Tuning a minibinder against a DUF2188 domain-containing protein

A phenylalanine in a loop was the most distinctive residue of this site on a DUF2188 domain-containing protein from Pseudomonadaceae, the target of a 69-residue minibinder. All structures and binding effects described here were computed, and none was tested experimentally.

Target sequence: MQTLHHYQIRYRLNGEPLTHELESFAPVTEEEALLQLLIKHVEEPQVVVDAPWEHHAQPSIARRAQEAGLSDIEVSQRD

Starting binder: SNVDIPKIAKRIRKIAEKEGKSMKDVFEELSQRAEAYLIKNGAGLLTQARFKQIKVEVYREIEEIDANQ

Predicted starting complex, target first:
């Protein structure tokens, strides 16, 4: 039986300190926290190919985080 | 946003009733298969992270069903 744990993600968005509460069955690493924050703050761009040159460039997760203004991510397990 | 959490939870309940298992056991089996399927078919990291959110939402829904029985 899987057990659901509670995590708090502390981070900065454009310099502003924020928190996000998260439940997860698996340990939440800083990489997972970053992915969750990107989902929360940034809609993934839909690749609608009207211009082929736009289709082939996908920014890395790190680049997307920088462009979104995410920094100083810290995760703590609260249970 | 287009995932119907209550429908998934109701399907889990029906399977649990049919197979004589708890809803949590069915949830574990189905979520493991679905996650493995996504990984096998090359789902990216953001898609896998979104699936984990859906998994938690489904879990909470079946907990509510159990609490009301």
């Amino acid at each position: 039986m899987q057990t659901l744990h509670h995590y708090q993600i502390r981070y900065r968005l454009n310099g502003e300190p924020l928190t996000h509460e998260l439940e997860s069955f698996a340990p939440v690493t800083e990489e997972e926290a970053l992915l969750q924050l990107l989902i929360k703050h940034v809609e993934e761009p839909q690749v609608v190919v009207d211009a082929p040159w736009e289709h082939h460039a996908q920014p890395s997760i790190a680049r997307r985080a920088q462009e979104a203004g995410l920094s100083d991510i810290e995760v703590s397990q609260r249970d | 946003s287009n995932v119907d959490i209550p429908k998934i939870a109701k399907r889990i309940r029906k399977i649990a009733e049919k197979e004589g298992k708890s809803m949590k056991d069915v949830f574990e089996e189905l979520s493991q298969r679905a996650e493995a399927y996504l990984i096998k078919n090359g789902a990216g990291l953001l898609t896998q992270a979104r699936f984990k959110q859906i998994k938690v939402e489904v879990y909470r829904e079946i907990e509510e069903i159990d609490a009301n029985q």

That phenylalanine, the target's Phe25, met Phe27 from the binder's second helix and Lys55, Val56 and Tyr59 from its third. The beginning of the third helix lay against a target helix bearing Glu32, Leu35, Gln36 and Ile39. Each round modified the working design, meaning the best one up to that point.

Round 1 tried K52I in the third helix, where Lys52 formed a salt bridge with the target's Glu32. In this variant, the predicted interaction was weakened. Ile52 only grazed the target's Ser24, Glu32 and Gln36, so losing the charge pair was the likely cost.

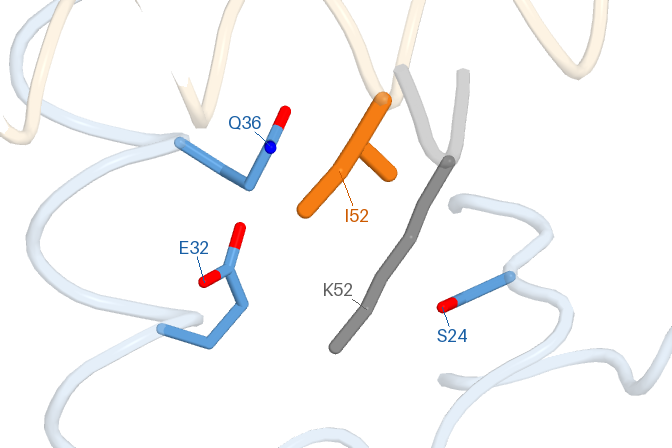
K52I beside target Ser24, Glu32 and Gln36, with the old side chain gray, the new one orange and the target's residues blue. Only one of the repeated predictions is pictured each time, with dashes for its possible hydrogen bonds; the text counts only contacts that most of the models share.

Round 2 made V56L, at a valine nestled against the target's Leu4, Glu23 and Phe25. The modeled complex seemed more loosely bound. The variant could not be placed reliably, perhaps because leucine reached too far for a space that suited valine.

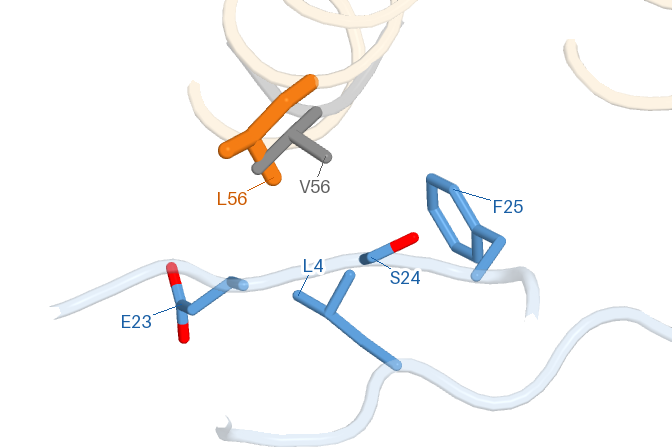
V56L with target Leu4, Glu23, Ser24 and Phe25.

Round 3 tested Q53V. Gln53 hydrogen-bonded to the target's Gln36 and leaned on Ile39. The variant was expected to bind about as tightly as the working design and was not adopted. Val53 hardly reached Gln36, but the binder's Arg50 settled against Ile39, possibly compensating.

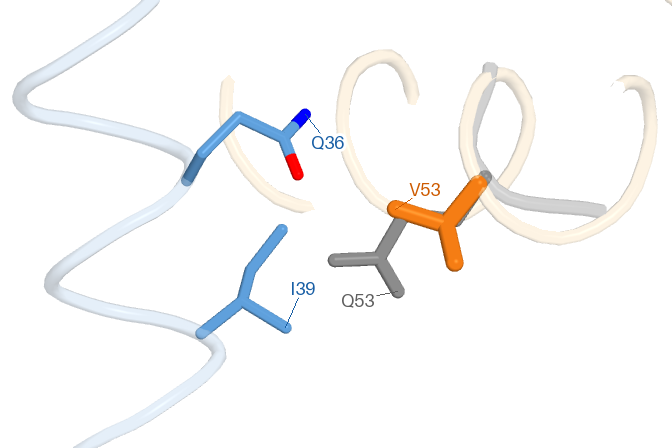
Q53V with target Gln36 and Ile39.

Round 4 combined S31L and L46W. Ser31, in the second helix, brushed the target's Gln2, while Leu46 sat against its Leu35, Leu38 and Ile61. The mutant was predicted to bind less avidly. No dependable binding arrangement emerged. Tryptophan may have crowded the aliphatic patch, though either substitution could have been responsible.

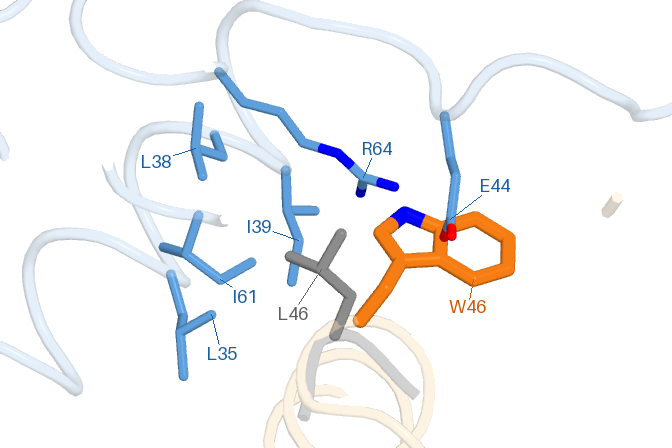
L46W overlaid on the earlier design's pose, with target residues including Leu35, Leu38, Ile39 and Ile61.

Round 5 paired D25V with A49H. The binder's Asp25 had no lasting target contact, whereas Ala49 touched the target's Leu35 and made a backbone hydrogen bond to Gln36. The model suggested that the pair left affinity far lower than before. The binder's placement was uncertain, but an imidazole ring plausibly did not fit where the helices approached so closely.

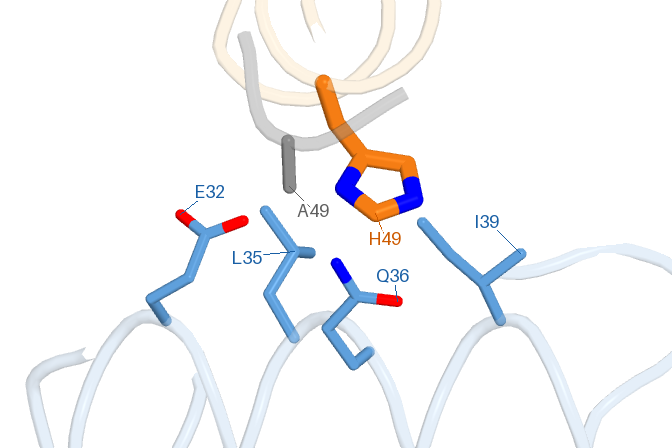
A49H with target Glu32, Leu35, Gln36 and Ile39.

Round 6 introduced R50D and K55H. Arg50 skimmed the target's Ile39, and Lys55 lay on Phe25 while hydrogen-bonding to Gln2. The computed interaction was greatly weakened, and there was no trustworthy geometry to inspect. Removing two positive charges and adding a negative one may have suited this glutamate-rich site poorly.

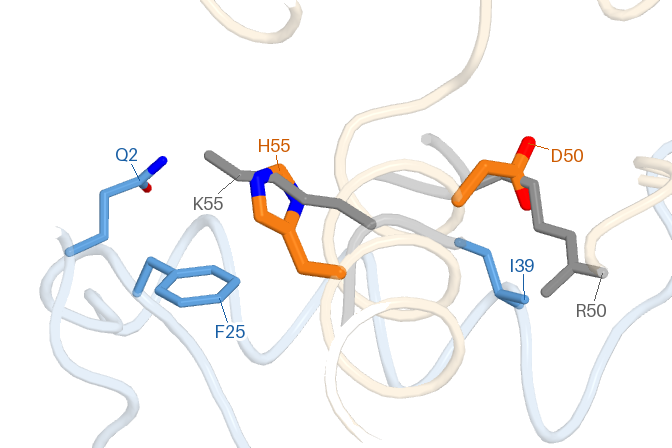
K55H and R50D overlaid on the earlier design's pose, with target Gln2, Phe25 and Ile39.

Round 7 put S22F in a binder loop, at a position with no steady hold on the target. The modeled complex seemed looser. Phe22 found no partner either, but the binder shifted: its Arg50 reached the target's Pro45 and formed a salt bridge with Glu44, while its Glu28 stopped resting on Gln2. The new contacts apparently did not repay the shift.

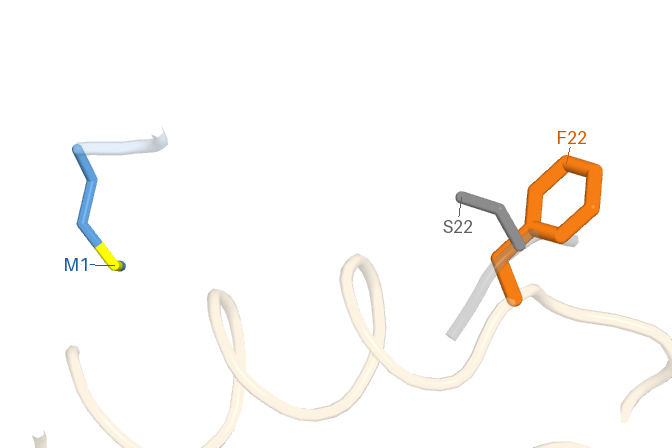
S22F with target Met1.

Round 8 returned with Q53H to the glutamine that met the target's Gln36 and Ile39. This variant was expected to bind more weakly. His53 made only glancing contact with Gln36, although Arg50 gained the target's Ile39 and a salt bridge to Glu44. Since valine had been tolerated, the ring's shape seemed a likelier problem than the lost hydrogen bond.

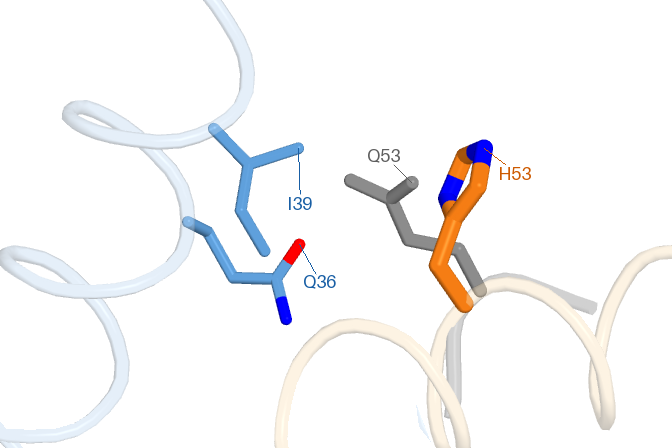
Q53H with target Gln36 and Ile39.

Round 9 made G44S, in the loop before the third helix, and E57A, within that helix. Neither original residue consistently touched the target. The mutant was predicted to bind more avidly and became the working design. The new residues also stayed clear. Elsewhere, Arg50 gained the target's Ile39, Leu46 lost Ile61, and Lys55 lost its hydrogen bond to Gln2. These contacts did not explain the gain, though a less flexible loop or a helix-favoring alanine might have steadied the binder.

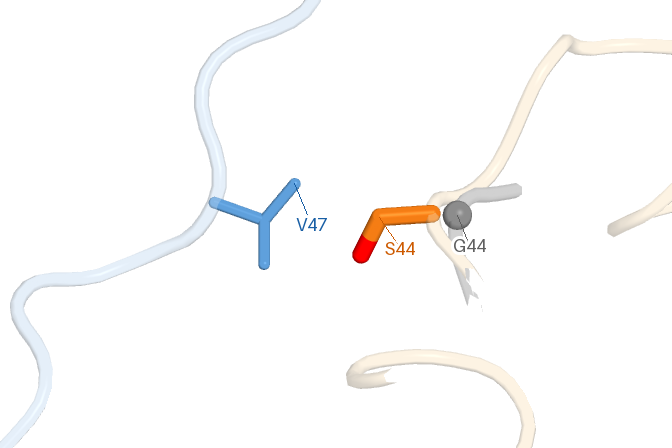
G44S with target Val47.

Round 10 tried Y59I, at the tyrosine covering the target's Leu4 and Phe25. The model put affinity far lower than before. Ile59 touched the same residues, so no partner had been lost. Presumably a short, branched side chain could not replace the broad aromatic face.

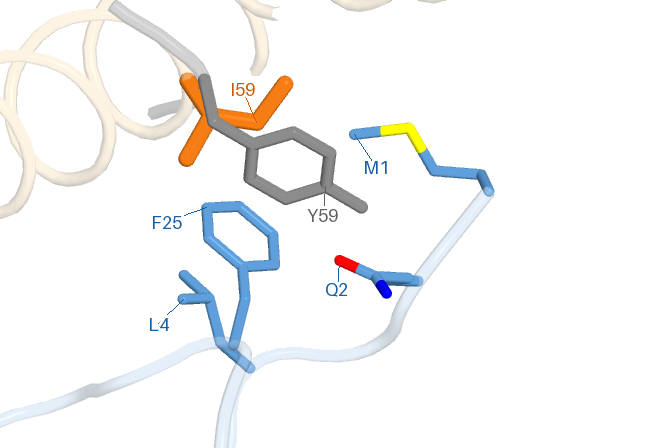
Y59I with target Met1, Gln2, Leu4 and Phe25.

Round 11 combined S44F and T47M, at two binder positions without stable target contacts. The predicted interaction was weakened. Phe44 reached the target's Val47 and Val49, while Met47 engaged nothing. Extra hydrophobic contact was not enough, perhaps because the ring disturbed the binder's loop, although the two effects were not separated.

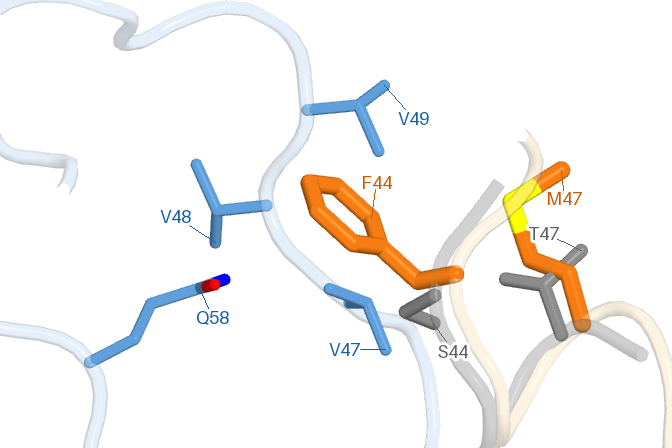
S44F and T47M with target Val47, Val48, Val49 and Gln58.

Round 12 introduced Q53Y and V56Y, where Gln53 met the target's Gln36 and Ile39, and Val56 its Leu4, Glu23 and Phe25. The modeled complex seemed much more loosely bound and had no well-defined arrangement. Excess bulk was a reasonable guess, given the earlier results with histidine and leucine at these positions.

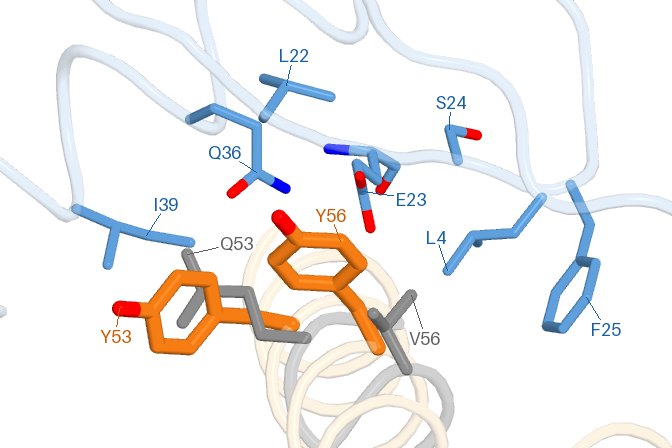
V56Y and Q53Y with target residues including Leu4, Glu23, Phe25, Gln36 and Ile39.

Round 13 tested K52R, at the lysine paired with the target's Glu32. The variant was expected to bind more tightly and was carried forward. Arg52 kept the salt bridge, and its longer reach and broad guanidinium group may have met the carboxylate more favorably. Together with K52I, this argued for a positive charge here.

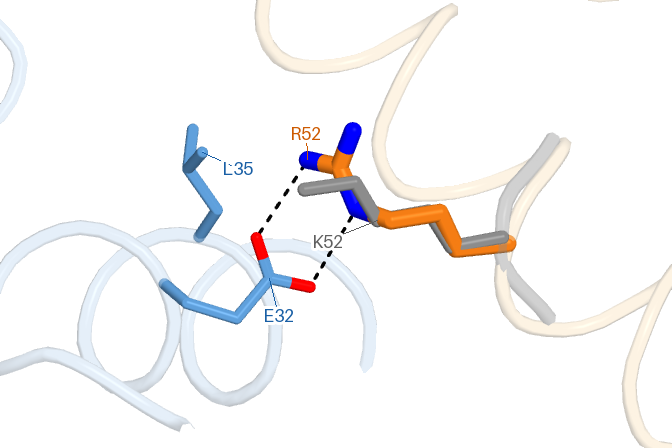
K52R with target Glu32 and Leu35.

Round 14 paired A49W with V56M. Ala49 sat against the target's Leu35 and Gln36, and Val56 against the patch around Phe25. The mutant was predicted to bind far less avidly. It could not be positioned with confidence, which again suggested little spare room at one or both positions.

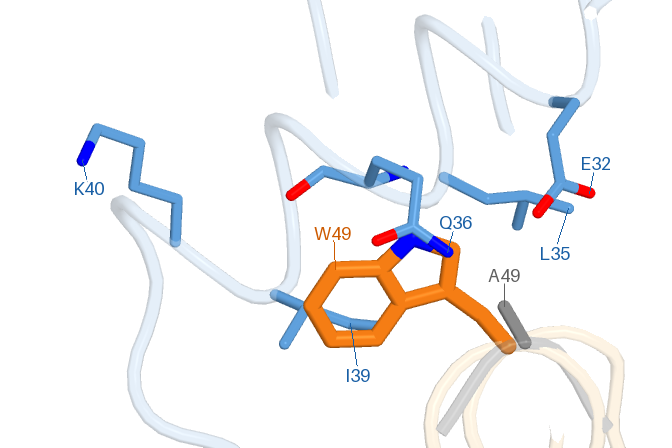
A49W overlaid on the earlier design's pose, with target Glu32, Leu35, Gln36, Ile39 and Lys40.

Round 15 made Q53Y and R60N, changing the partner of the target's Gln36 and the arginine salt-bridged to its Glu23. The model suggested much lower affinity. Tyr53 scarcely met Gln36, Asn60 hydrogen-bonded to Glu23, and the binder's Lys24 picked up the target's Met1. The lost charge pair and another ring at position 53 could both have contributed.

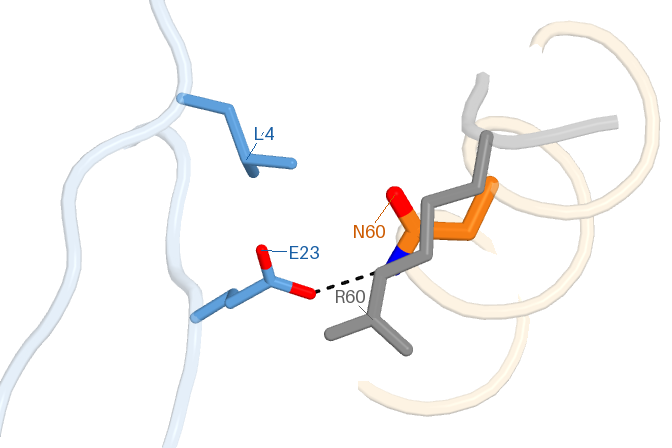
R60N with target Leu4 and Glu23.

Round 16 combined F27H and T47M. Phe27 rested on the target's Phe25, and Thr47 had no regular partner. The predicted interaction was roughly preserved, and the working design stayed as it was. His27 still met Phe25, suggesting that either flat ring could serve, and Met47 remained unengaged. The binder's Glu28 gained contact with Gln2, while its Arg50 lost Ile39.

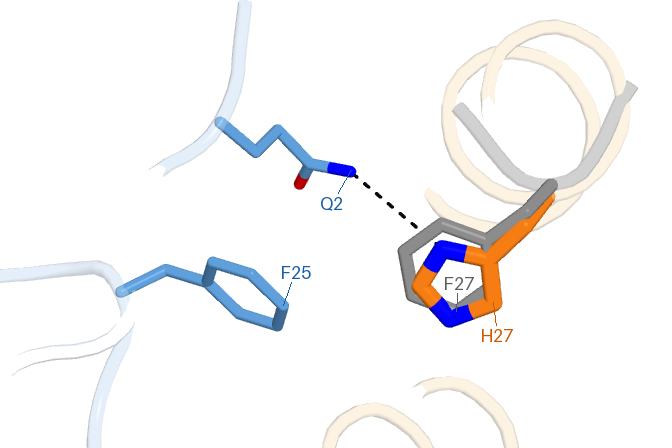
F27H with target Gln2 and Phe25.

Round 17 tried L45F with Q53S. Leu45 touched the target's Leu35, and Gln53 its Gln36 and Ile39. The modeled complex seemed more loosely bound. Phe45 retained Leu35, and Ser53 kept a hydrogen bond to Gln36 but lost the glutamine's packing. Serine may have been too small and polar, or phenylalanine an awkward fit.

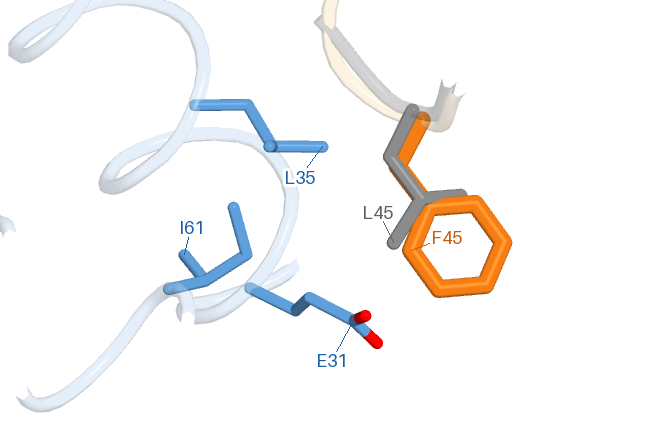
L45F with target Glu31, Leu35 and Ile61.

Round 18 paired Q53M, at that same glutamine, with K55G, at the lysine lying on the target's Phe25. The variant was expected to bind about as tightly as the working design and was not kept. Met53 touched the target's Ile39 without bonding to Gln36, and Gly55 made no lasting contact. Neither original side chain appeared essential, though opposing effects could have canceled.

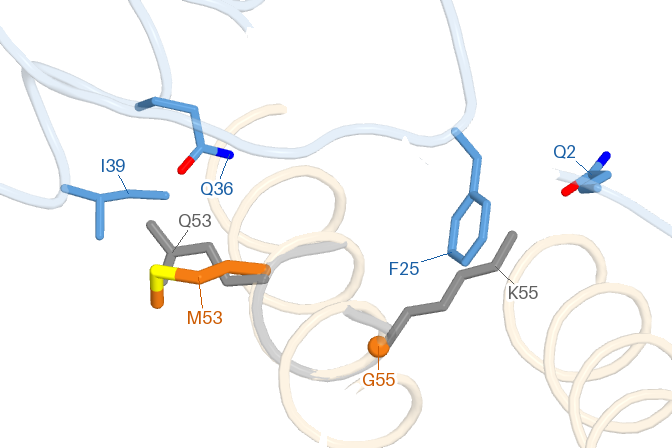
Q53M and K55G with target Gln2, Phe25, Gln36 and Ile39.

Round 19 combined F27H, at the ring touching the target's Phe25, with E64R, at a third-helix glutamate outside the interface. The mutant was predicted to bind more avidly, and both substitutions were kept. His27 stayed on Phe25 and Glu28 gained contact with Gln2, while the binder's Arg64 found no steady partner. Because F27H had been neutral alongside T47M, the charge reversal may have helped near this acidic target, but it was never tested alone.

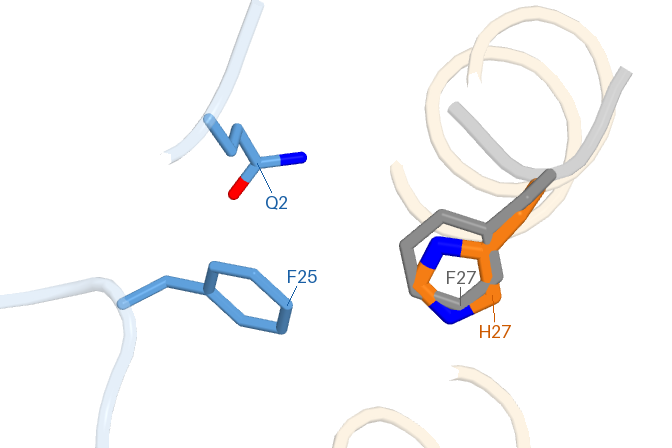
F27H with target Gln2 and Phe25.

The best design overall carried F27H, G44S, K52R, E57A and E64R. It was predicted to bind far better than the starting binder, with a confidently modeled interface.

Final binder: SNVDIPKIAKRIRKIAEKEGKSMKDVHEELSQRAEAYLIKNGASLLTQARFRQIKVAVYREIERIDANQ

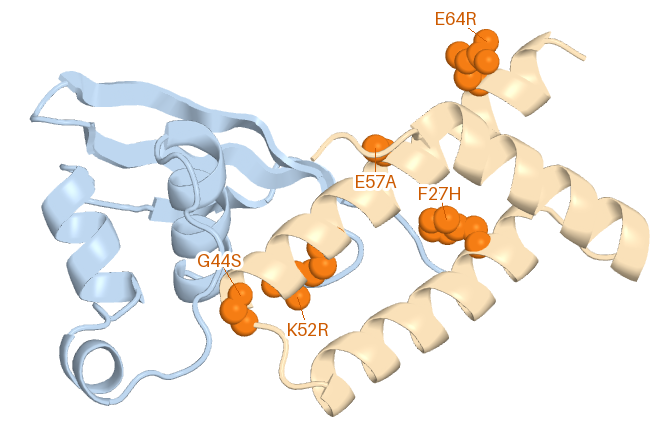
The whole final complex, with the target pale blue, the binder pale orange and the side chains that differ from the start as orange spheres.

Overall, the predictions favored a binder whose third helix covered two hydrophobic patches. Leu45, Leu46 and a small Ala49 suited the patch around the target's Leu35. A compact Val56 and an aromatic Tyr59 suited its Leu4 and Phe25, supported by phenylalanine or histidine at binder position 27. Positive side chains were favored opposite the target's glutamates, with Arg52 facing Glu32 and, on less direct evidence, Arg60 facing Glu23. Binder position 53 accepted glutamine, valine or, in a paired change, methionine, and positions outside the interface were also worth varying.

The predictions argued against enlarging Val56, placing a ring at position 53, removing the charge at 52 or giving up the aromatic ring at 59. Bulky residues at binder positions 44, 45, 46 and 49 also looked risky, although those were only tried alongside other substitutions.